Engineer: The target is a DUF465 domain-containing protein from a Gammaproteobacteria bacterium, with this sequence: MRCNPTGVQVINNPLTNEEIQALRKKLDQLRLEHRDLDDIIDHLIHSDYPDQLQLKRLKTRKLRLKDLIKQVESRLIPDLDA

The starting nanobody is: QVQLQESGGGLVQAGGSLRLSCAASGSISGIRSHGWYRQAPGKLRELVAAISLSGITYYADSVKGRFTISRDNAKNTVYLQMNSLKAEDTAVYYCNASNSTDGGRTSYWGQGTQVTVSS

In silico complex, binder last:
Amino acid sequence: MRCNPTGVQVINNPLTNEEIQALRKKLDQLRLEHRDLDDIIDHLIHSDYPDQLQLKRLKTRKLRLKDLIKQVESRLIPDLDA
Amino acid sequence: QVQLQESGGGLVQAGGSLRLSCAASGSISGIRSHGWYRQAPGKLRELVAAISLSGITYYADSVKGRFTISRDNAKNTVYLQMNSLKAEDTAVYYCNASNSTDGGRTSYWGQGTQVTVSS
Repeated sequence: MRCNPTGVQVINNPLTNEEIQALRKKLDQLRLEHRDLDDIIDHLIHSDYPDQLQLKRLKTRKLRLKDLIKQVESRLIPDLDA
Repeated sequence: QVQLQESGGGLVQAGGSLRLSCAASGSISGIRSHGWYRQAPGKLRELVAAISLSGITYYADSVKGRFTISRDNAKNTVYLQMNSLKAEDTAVYYCNASNSTDGGRTSYWGQGTQVTVSS
């Protein structure tokens, strides 16, 4: 137990092996969804006549997936990204 | 290289059905997604339907509920089932297969197949 009120110790947030496996599985799922959505958006933007409302909805969903991916990555490797 | 062969086009009465096929051959392991596009004379080419590697689909509003895109991975073939056809569906239909990555997009086109809907 590391207890030091002057700030030498950081509160430890360890992940169990089960939690790590669950996060890795979720990360794989989120990355797959992001890739699939990107492929659909690419087809739409390379048409001559894209529906702008649908394109906006798909791009918004893609941004949400990217944010979720960053959150999961940060939990697995806290030093990976500031 | 990837080669795409469309088939299944032709002349059909309004209200009828057609099933387009797009068979892929060659170096197909990198292909992630497919799209069906159409172009009528004097009009721009529009995306009709698309399908991702895991099966997420997109449909243009003009065809929703009438057209269904699907893929048979064992045959390396993508289909477009077209039901309740209308005169406005008359166009050349093109299959597209693509590998989209952060490094760019590589795509391949078939030669097109004519669909003509008579009233």

How does it sit?

Analyst: All structures and outcomes here are computed, not measured. Numbering runs sequentially along each chain, without an antibody scheme. The nanobody lies along an acidic target helix and the following loop. Its CDR2 meets target D36 and I40, its R32 forms a salt bridge with target D39, and its S33, Y37, L47, A50, N96 and R105 surround target H43. Framework R45 makes a backbone hydrogen bond with target D48.

Engineer: What happens with S to N at position 33 in CDR1, plus S to I at position 100 in CDR3?

Analyst: Predicted binding is reduced. N33 keeps the hydrogen bond to target H43 and adds one to D39, but I100 can only rest against target D42, where serine made a hydrogen bond. Either swap could be responsible.

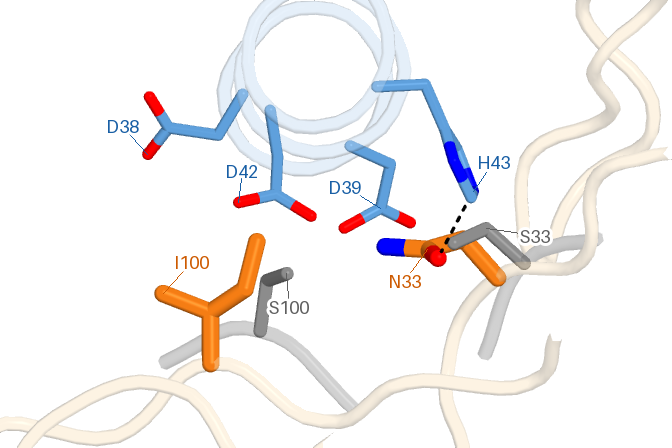
S to N at 33 and S to I at 100 near target D39, D42 and H43, with old side chains gray, new ones orange and target residues blue. Throughout, dashed lines are the polar contacts of just the one model drawn; a bond that most other predictions lack is treated as absent in the text.

Engineer: And S to Y at position 33, with L to Q at position 53 in CDR2?

Analyst: Predicted affinity decreases sharply. S33 sat against target D39 and H43, and L53 grazed D36, but this variant has no reliable placement. Tyrosine may be too bulky, though the swaps cannot be separated.

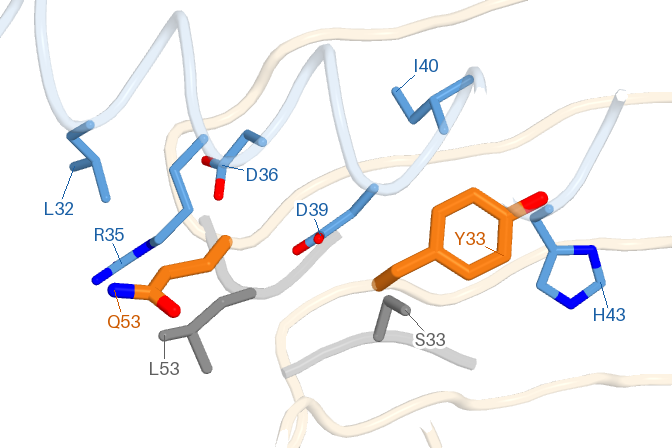
S to Y at 33 and L to Q at 53, with target R35, D36, D39 and H43.

Engineer: What about L to S at position 53 alone?

Analyst: Predicted binding is essentially unchanged. S53 hydrogen-bonds to target R35 and, through its backbone, D39. Meanwhile CDR3 loses hydrogen bonds to target D42 and H43, which may offset the gain.

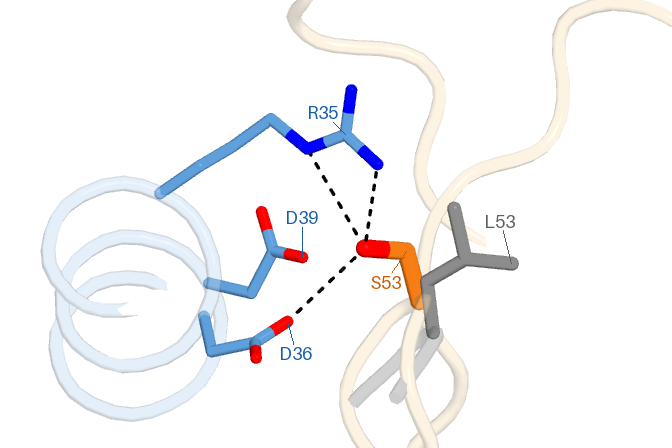
L to S at 53, with target R35, D36 and D39.

Engineer: How does Y to G at position 58 in CDR2 fare?

Analyst: Predicted affinity stays about level. The ring lay against target I40, L44 and Q54, which glycine hardly reaches. Binder I56 now leans on target I40, perhaps compensating.

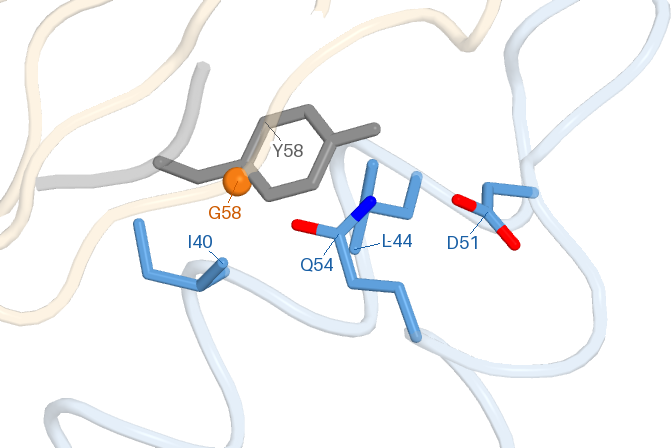
Y to G at 58, with target I40, L44 and Q54.

Engineer: Take N to S at position 96 and R to A at position 105, both in CDR3.

Analyst: Predicted affinity decreases. N96 rested against target H43, and R105 hydrogen-bonded to H43 and H46. Both shorter replacements only skim the target, so lost reach at either position could explain it.

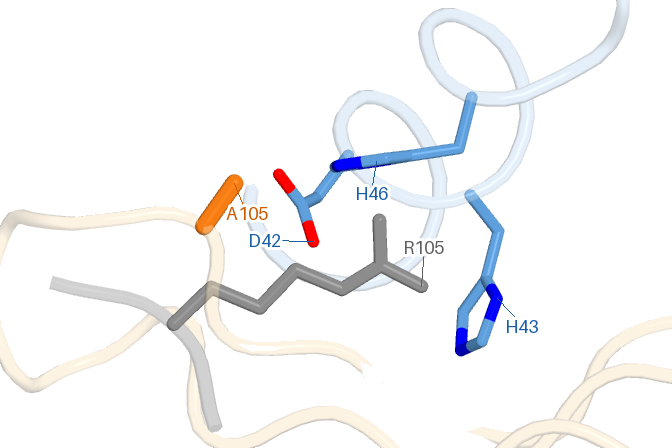
R to A at 105, with target D42, H43 and H46.

Engineer: What does N to Y at position 96 do?

Analyst: It reduces predicted binding. Tyrosine still touches target H43, but binder S52 leaves target I40, and binder D61 loses its hydrogen bond to target Q54. The larger ring may nudge the nanobody out of position.

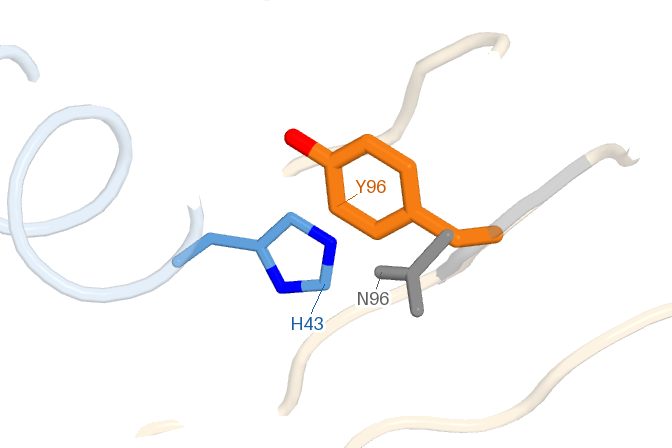
N to Y at 96 beside target H43, with the old binder laid onto the new pose.

Engineer: And S to N at position 33 by itself?

Analyst: Predicted binding is reduced. N33 keeps the hydrogen bond to target H43 and presses against it, while binder S100 loses its bond to target D42. This swap is costly even without I100, suggesting little spare room at 33.

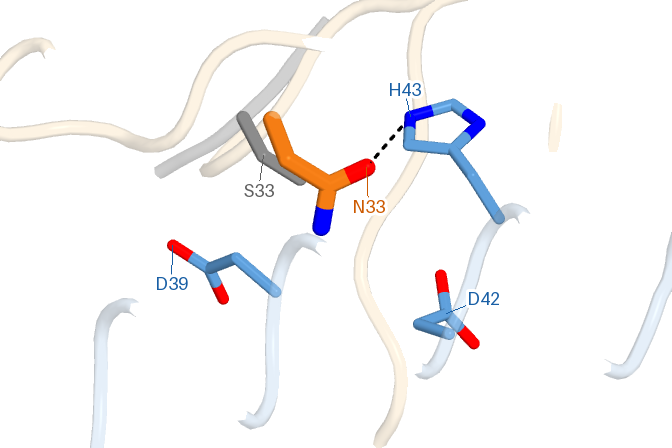
S to N at 33, with target D39, D42 and H43.

Engineer: How about S to I at position 33, with S to Q at position 98 in CDR3?

Analyst: There is a large decrease in predicted affinity, and no trustworthy pose. S33 hydrogen-bonded to target H43, which S98 only brushed. Isoleucine adds bulk and cannot make that bond, although Q98 may share the blame.

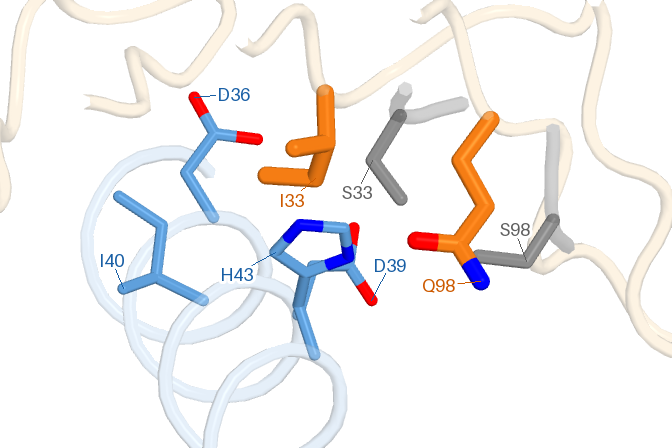
S to I at 33 and S to Q at 98, with target D39, I40 and H43.

Engineer: What comes of G to N at position 35 in CDR1 and S to R at position 52 in CDR2?

Analyst: Predicted binding is greatly reduced. G35 lay just within reach of target H43, and S52 sat against D36 and I40. The variant's placement is too uncertain to read. Arginine might seem suited to an acidic helix, but either enlargement could crowd it.

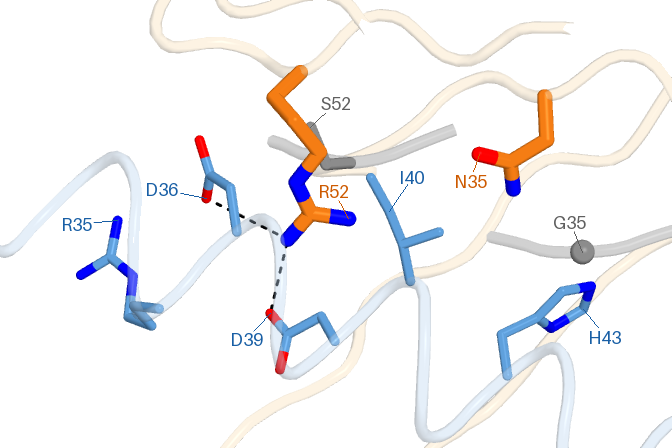
G to N at 35 and S to R at 52, with target D36, D39, I40 and H43.

Engineer: And I to L at position 56 in CDR2?

Analyst: Predicted binding is improved, and this becomes the current lead. Isoleucine only grazed target D36 and I40, whereas leucine settles against both, and binder S52 gains a hydrogen bond to D36. Branching farther from the backbone probably lets the same hydrophobic volume fit better.

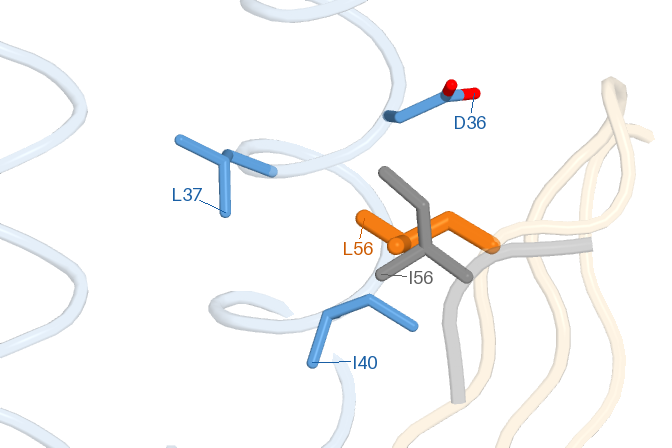
I to L at 56, with target D36, L37 and I40.

Engineer: With L56 in place, what about S to D at position 52?

Analyst: Predicted affinity decreases steeply. Serine's hydrogen bond to target D36 gives way to a negative charge beside that aspartate, with target D39 also close. Repulsion is the likely cause.

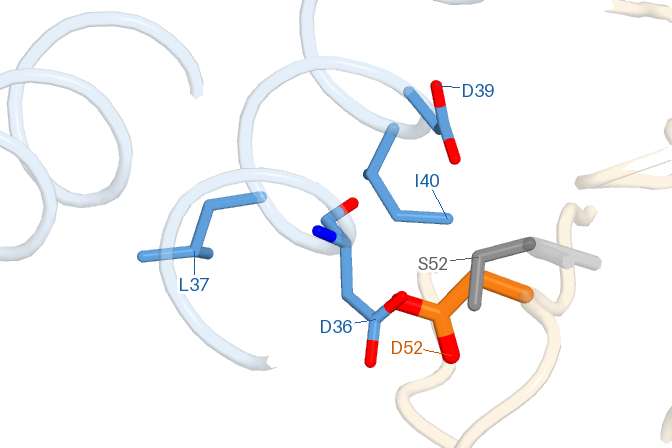
S to D at 52, with target D36, D39 and I40.

Engineer: Consider L to R at position 56, together with N to T at position 96.

Analyst: Predicted binding is much reduced. R56 forms a salt bridge with target E33 but gives up leucine's contact with I40. T96 draws back from target H43, and binder Y37 loses a hydrogen bond there. The salt bridge apparently cannot cover the combined losses.

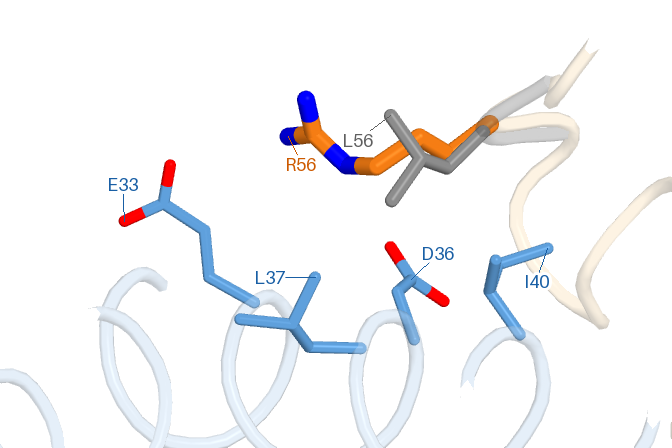
L to R at 56, with target E33, D36 and I40.

Engineer: What does A to Q at position 50 in CDR2 give?

Analyst: A large reduction in predicted binding. Alanine's methyl group sat directly against target H43, and with glutamine no dependable pose emerges. The space probably cannot hold a longer side chain.

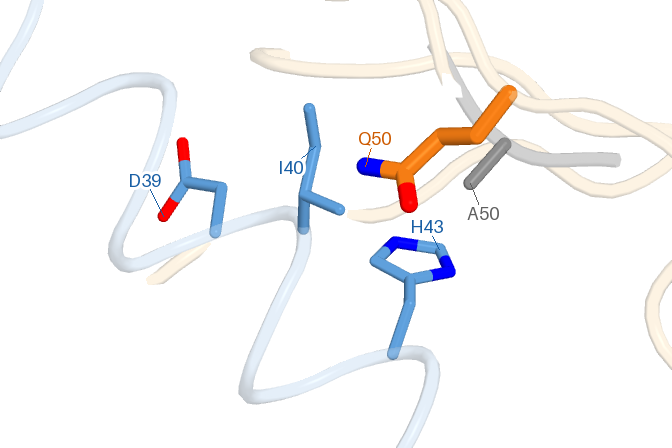
A to Q at 50, with target D39, I40 and H43.

Engineer: And S to A at position 52 with S to G at position 54, both in CDR2?

Analyst: Predicted affinity increases, making this the current lead. Both serines hydrogen-bonded to target D36. Now A52 nestles against target D36 and I40, while the backbone of binder G54, G55 and L56 bonds to D36. Glycine's flexibility may let the loop wrap around the aspartate, though neither swap can be credited alone.

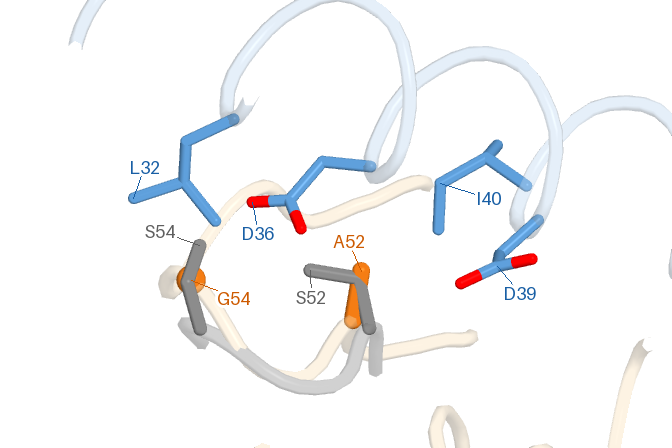
S to A at 52 and S to G at 54, with target D36, D39 and I40.

Engineer: Carrying A52, G54 and L56 forward, how does H to M at position 34 in CDR1 do?

Analyst: Predicted binding is reduced. Both residues make only glancing contact with target H43, so the contacts do not explain it.

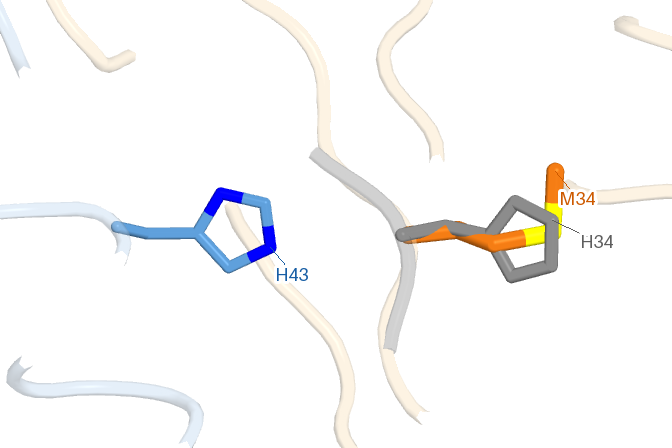
H to M at 34, with target H43.

Engineer: What about A to W at position 50 and N to L at position 96?

Analyst: Predicted affinity decreases greatly. Both positions still touch target H43, and W50 also reaches I40, but binder R32 loses its salt bridge with target D39 and its contact with R35. Added bulk around H43 may lever CDR1 away.

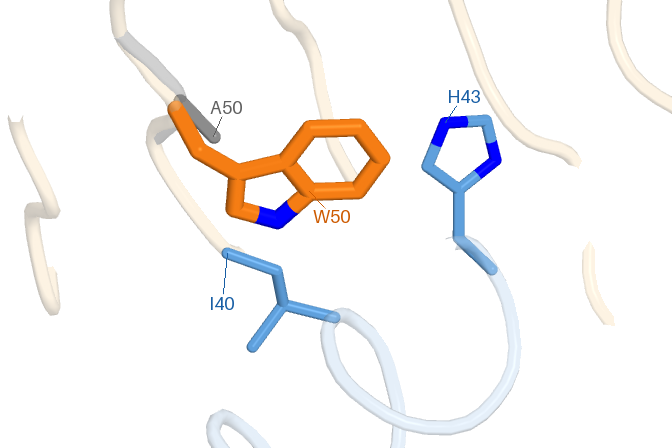
A to W at 50 with target I40 and H43, the old binder laid onto the new pose.

Engineer: And G back to S at position 54, with S to R at position 98?

Analyst: This variant reduces predicted binding. R98 reaches target D42, H43 and H46, making a salt bridge with D42. S54 still bonds to target D36, but the backbone bonds from binder G55 and L56 vanish. That fits a role for glycine in shaping the loop, without clearing R98.

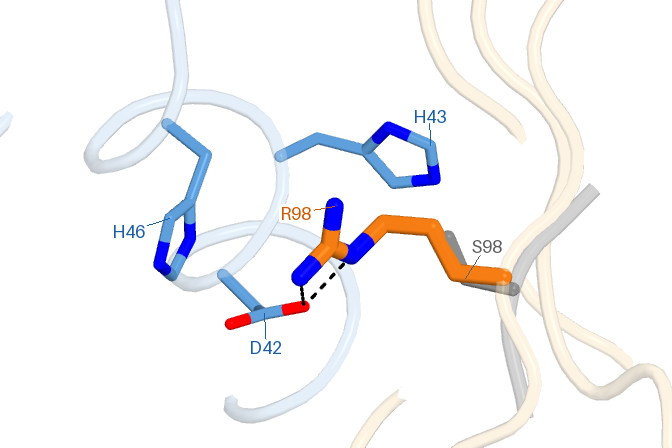
S to R at 98, with target D42, H43 and H46.

Engineer: How do I to P at position 51 in CDR2 and S to T at position 98 fare?

Analyst: Predicted binding is strongly reduced. Position 51 loses its faint contact with target I40, T98 remains marginal near D42 and H43, and binder A50 comes off target H43. Proline may distort the strand entering CDR2, though its effect is not isolated.

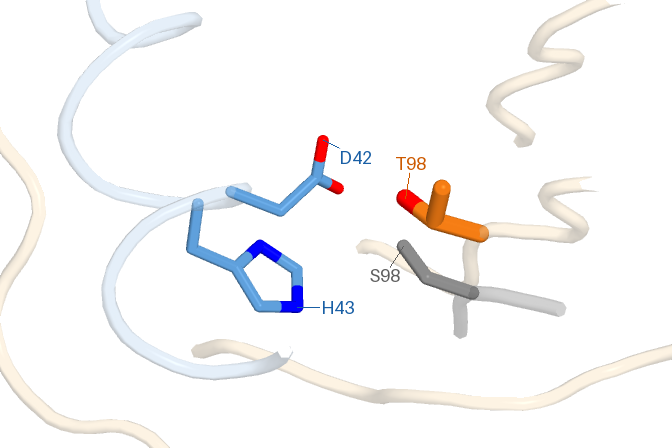
S to T at 98, with target D42 and H43.

Engineer: And T to V at position 101 in CDR3?

Analyst: Predicted affinity is effectively unchanged. Neither side chain makes lasting contact with the target, so the current lead stays.

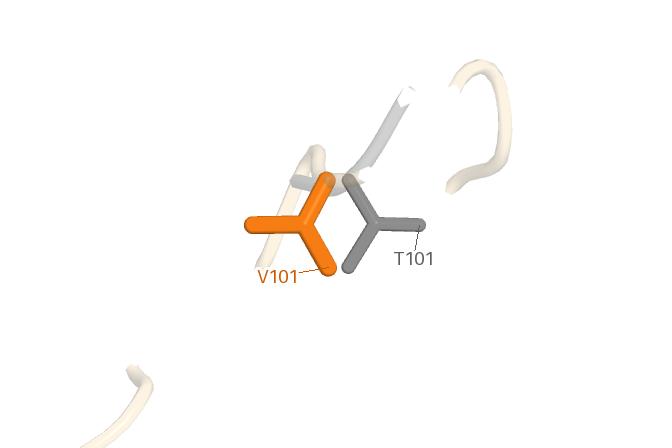
T to V at 101, with no target residue close enough to draw.

Engineer: Which design comes out best overall?

Analyst: The one with I to L at position 56, S to A at position 52 and S to G at position 54. Its predicted binding is greatly improved over the start, with moderate confidence in the modelled interface. Its sequence is: QVQLQESGGGLVQAGGSLRLSCAASGSISGIRSHGWYRQAPGKLRELVAAIALGGLTYYADSVKGRFTISRDNAKNTVYLQMNSLKAEDTAVYYCNASNSTDGGRTSYWGQGTQVTVSS

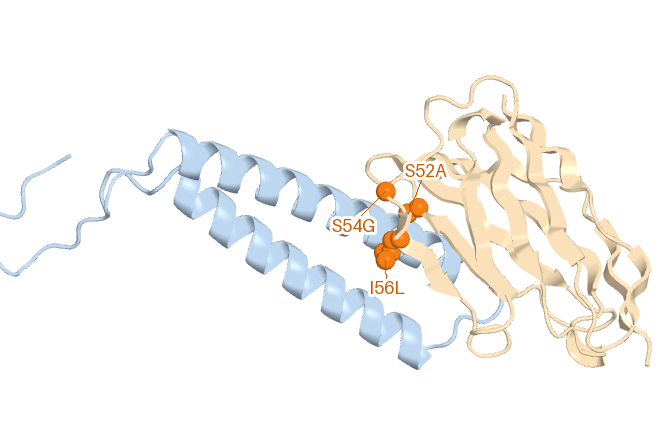
The whole final complex, target pale blue and binder pale orange, with side chains that differ from the start as orange spheres.

Engineer: So what does this target want from a binder?

Analyst: The predictions favor a close fit at target D36, I40 and H43. For D36 and I40, that means a compact CDR2, with small, uncharged A52 paired with G54, backbone hydrogen bonds to the aspartate, and hydrophobic L56 against target L37 and I40. Around target H43, they favor small S33 and A50 and medium-sized, polar N96, alongside Y37 and L47. Binder R32 and R105 supply positive charges for target D39 and D42, and binder R45 holds target D48 by its backbone. Binder positions 53, 58 and 101 tolerate the swaps tried.

The predictions disfavor negative charge at binder position 52, extra bulk at 33, 50 or 96, methionine at 34, and probably proline at 51. Despite the acidic helix, they give no support for adding a salt bridge at the expense of CDR2's fit.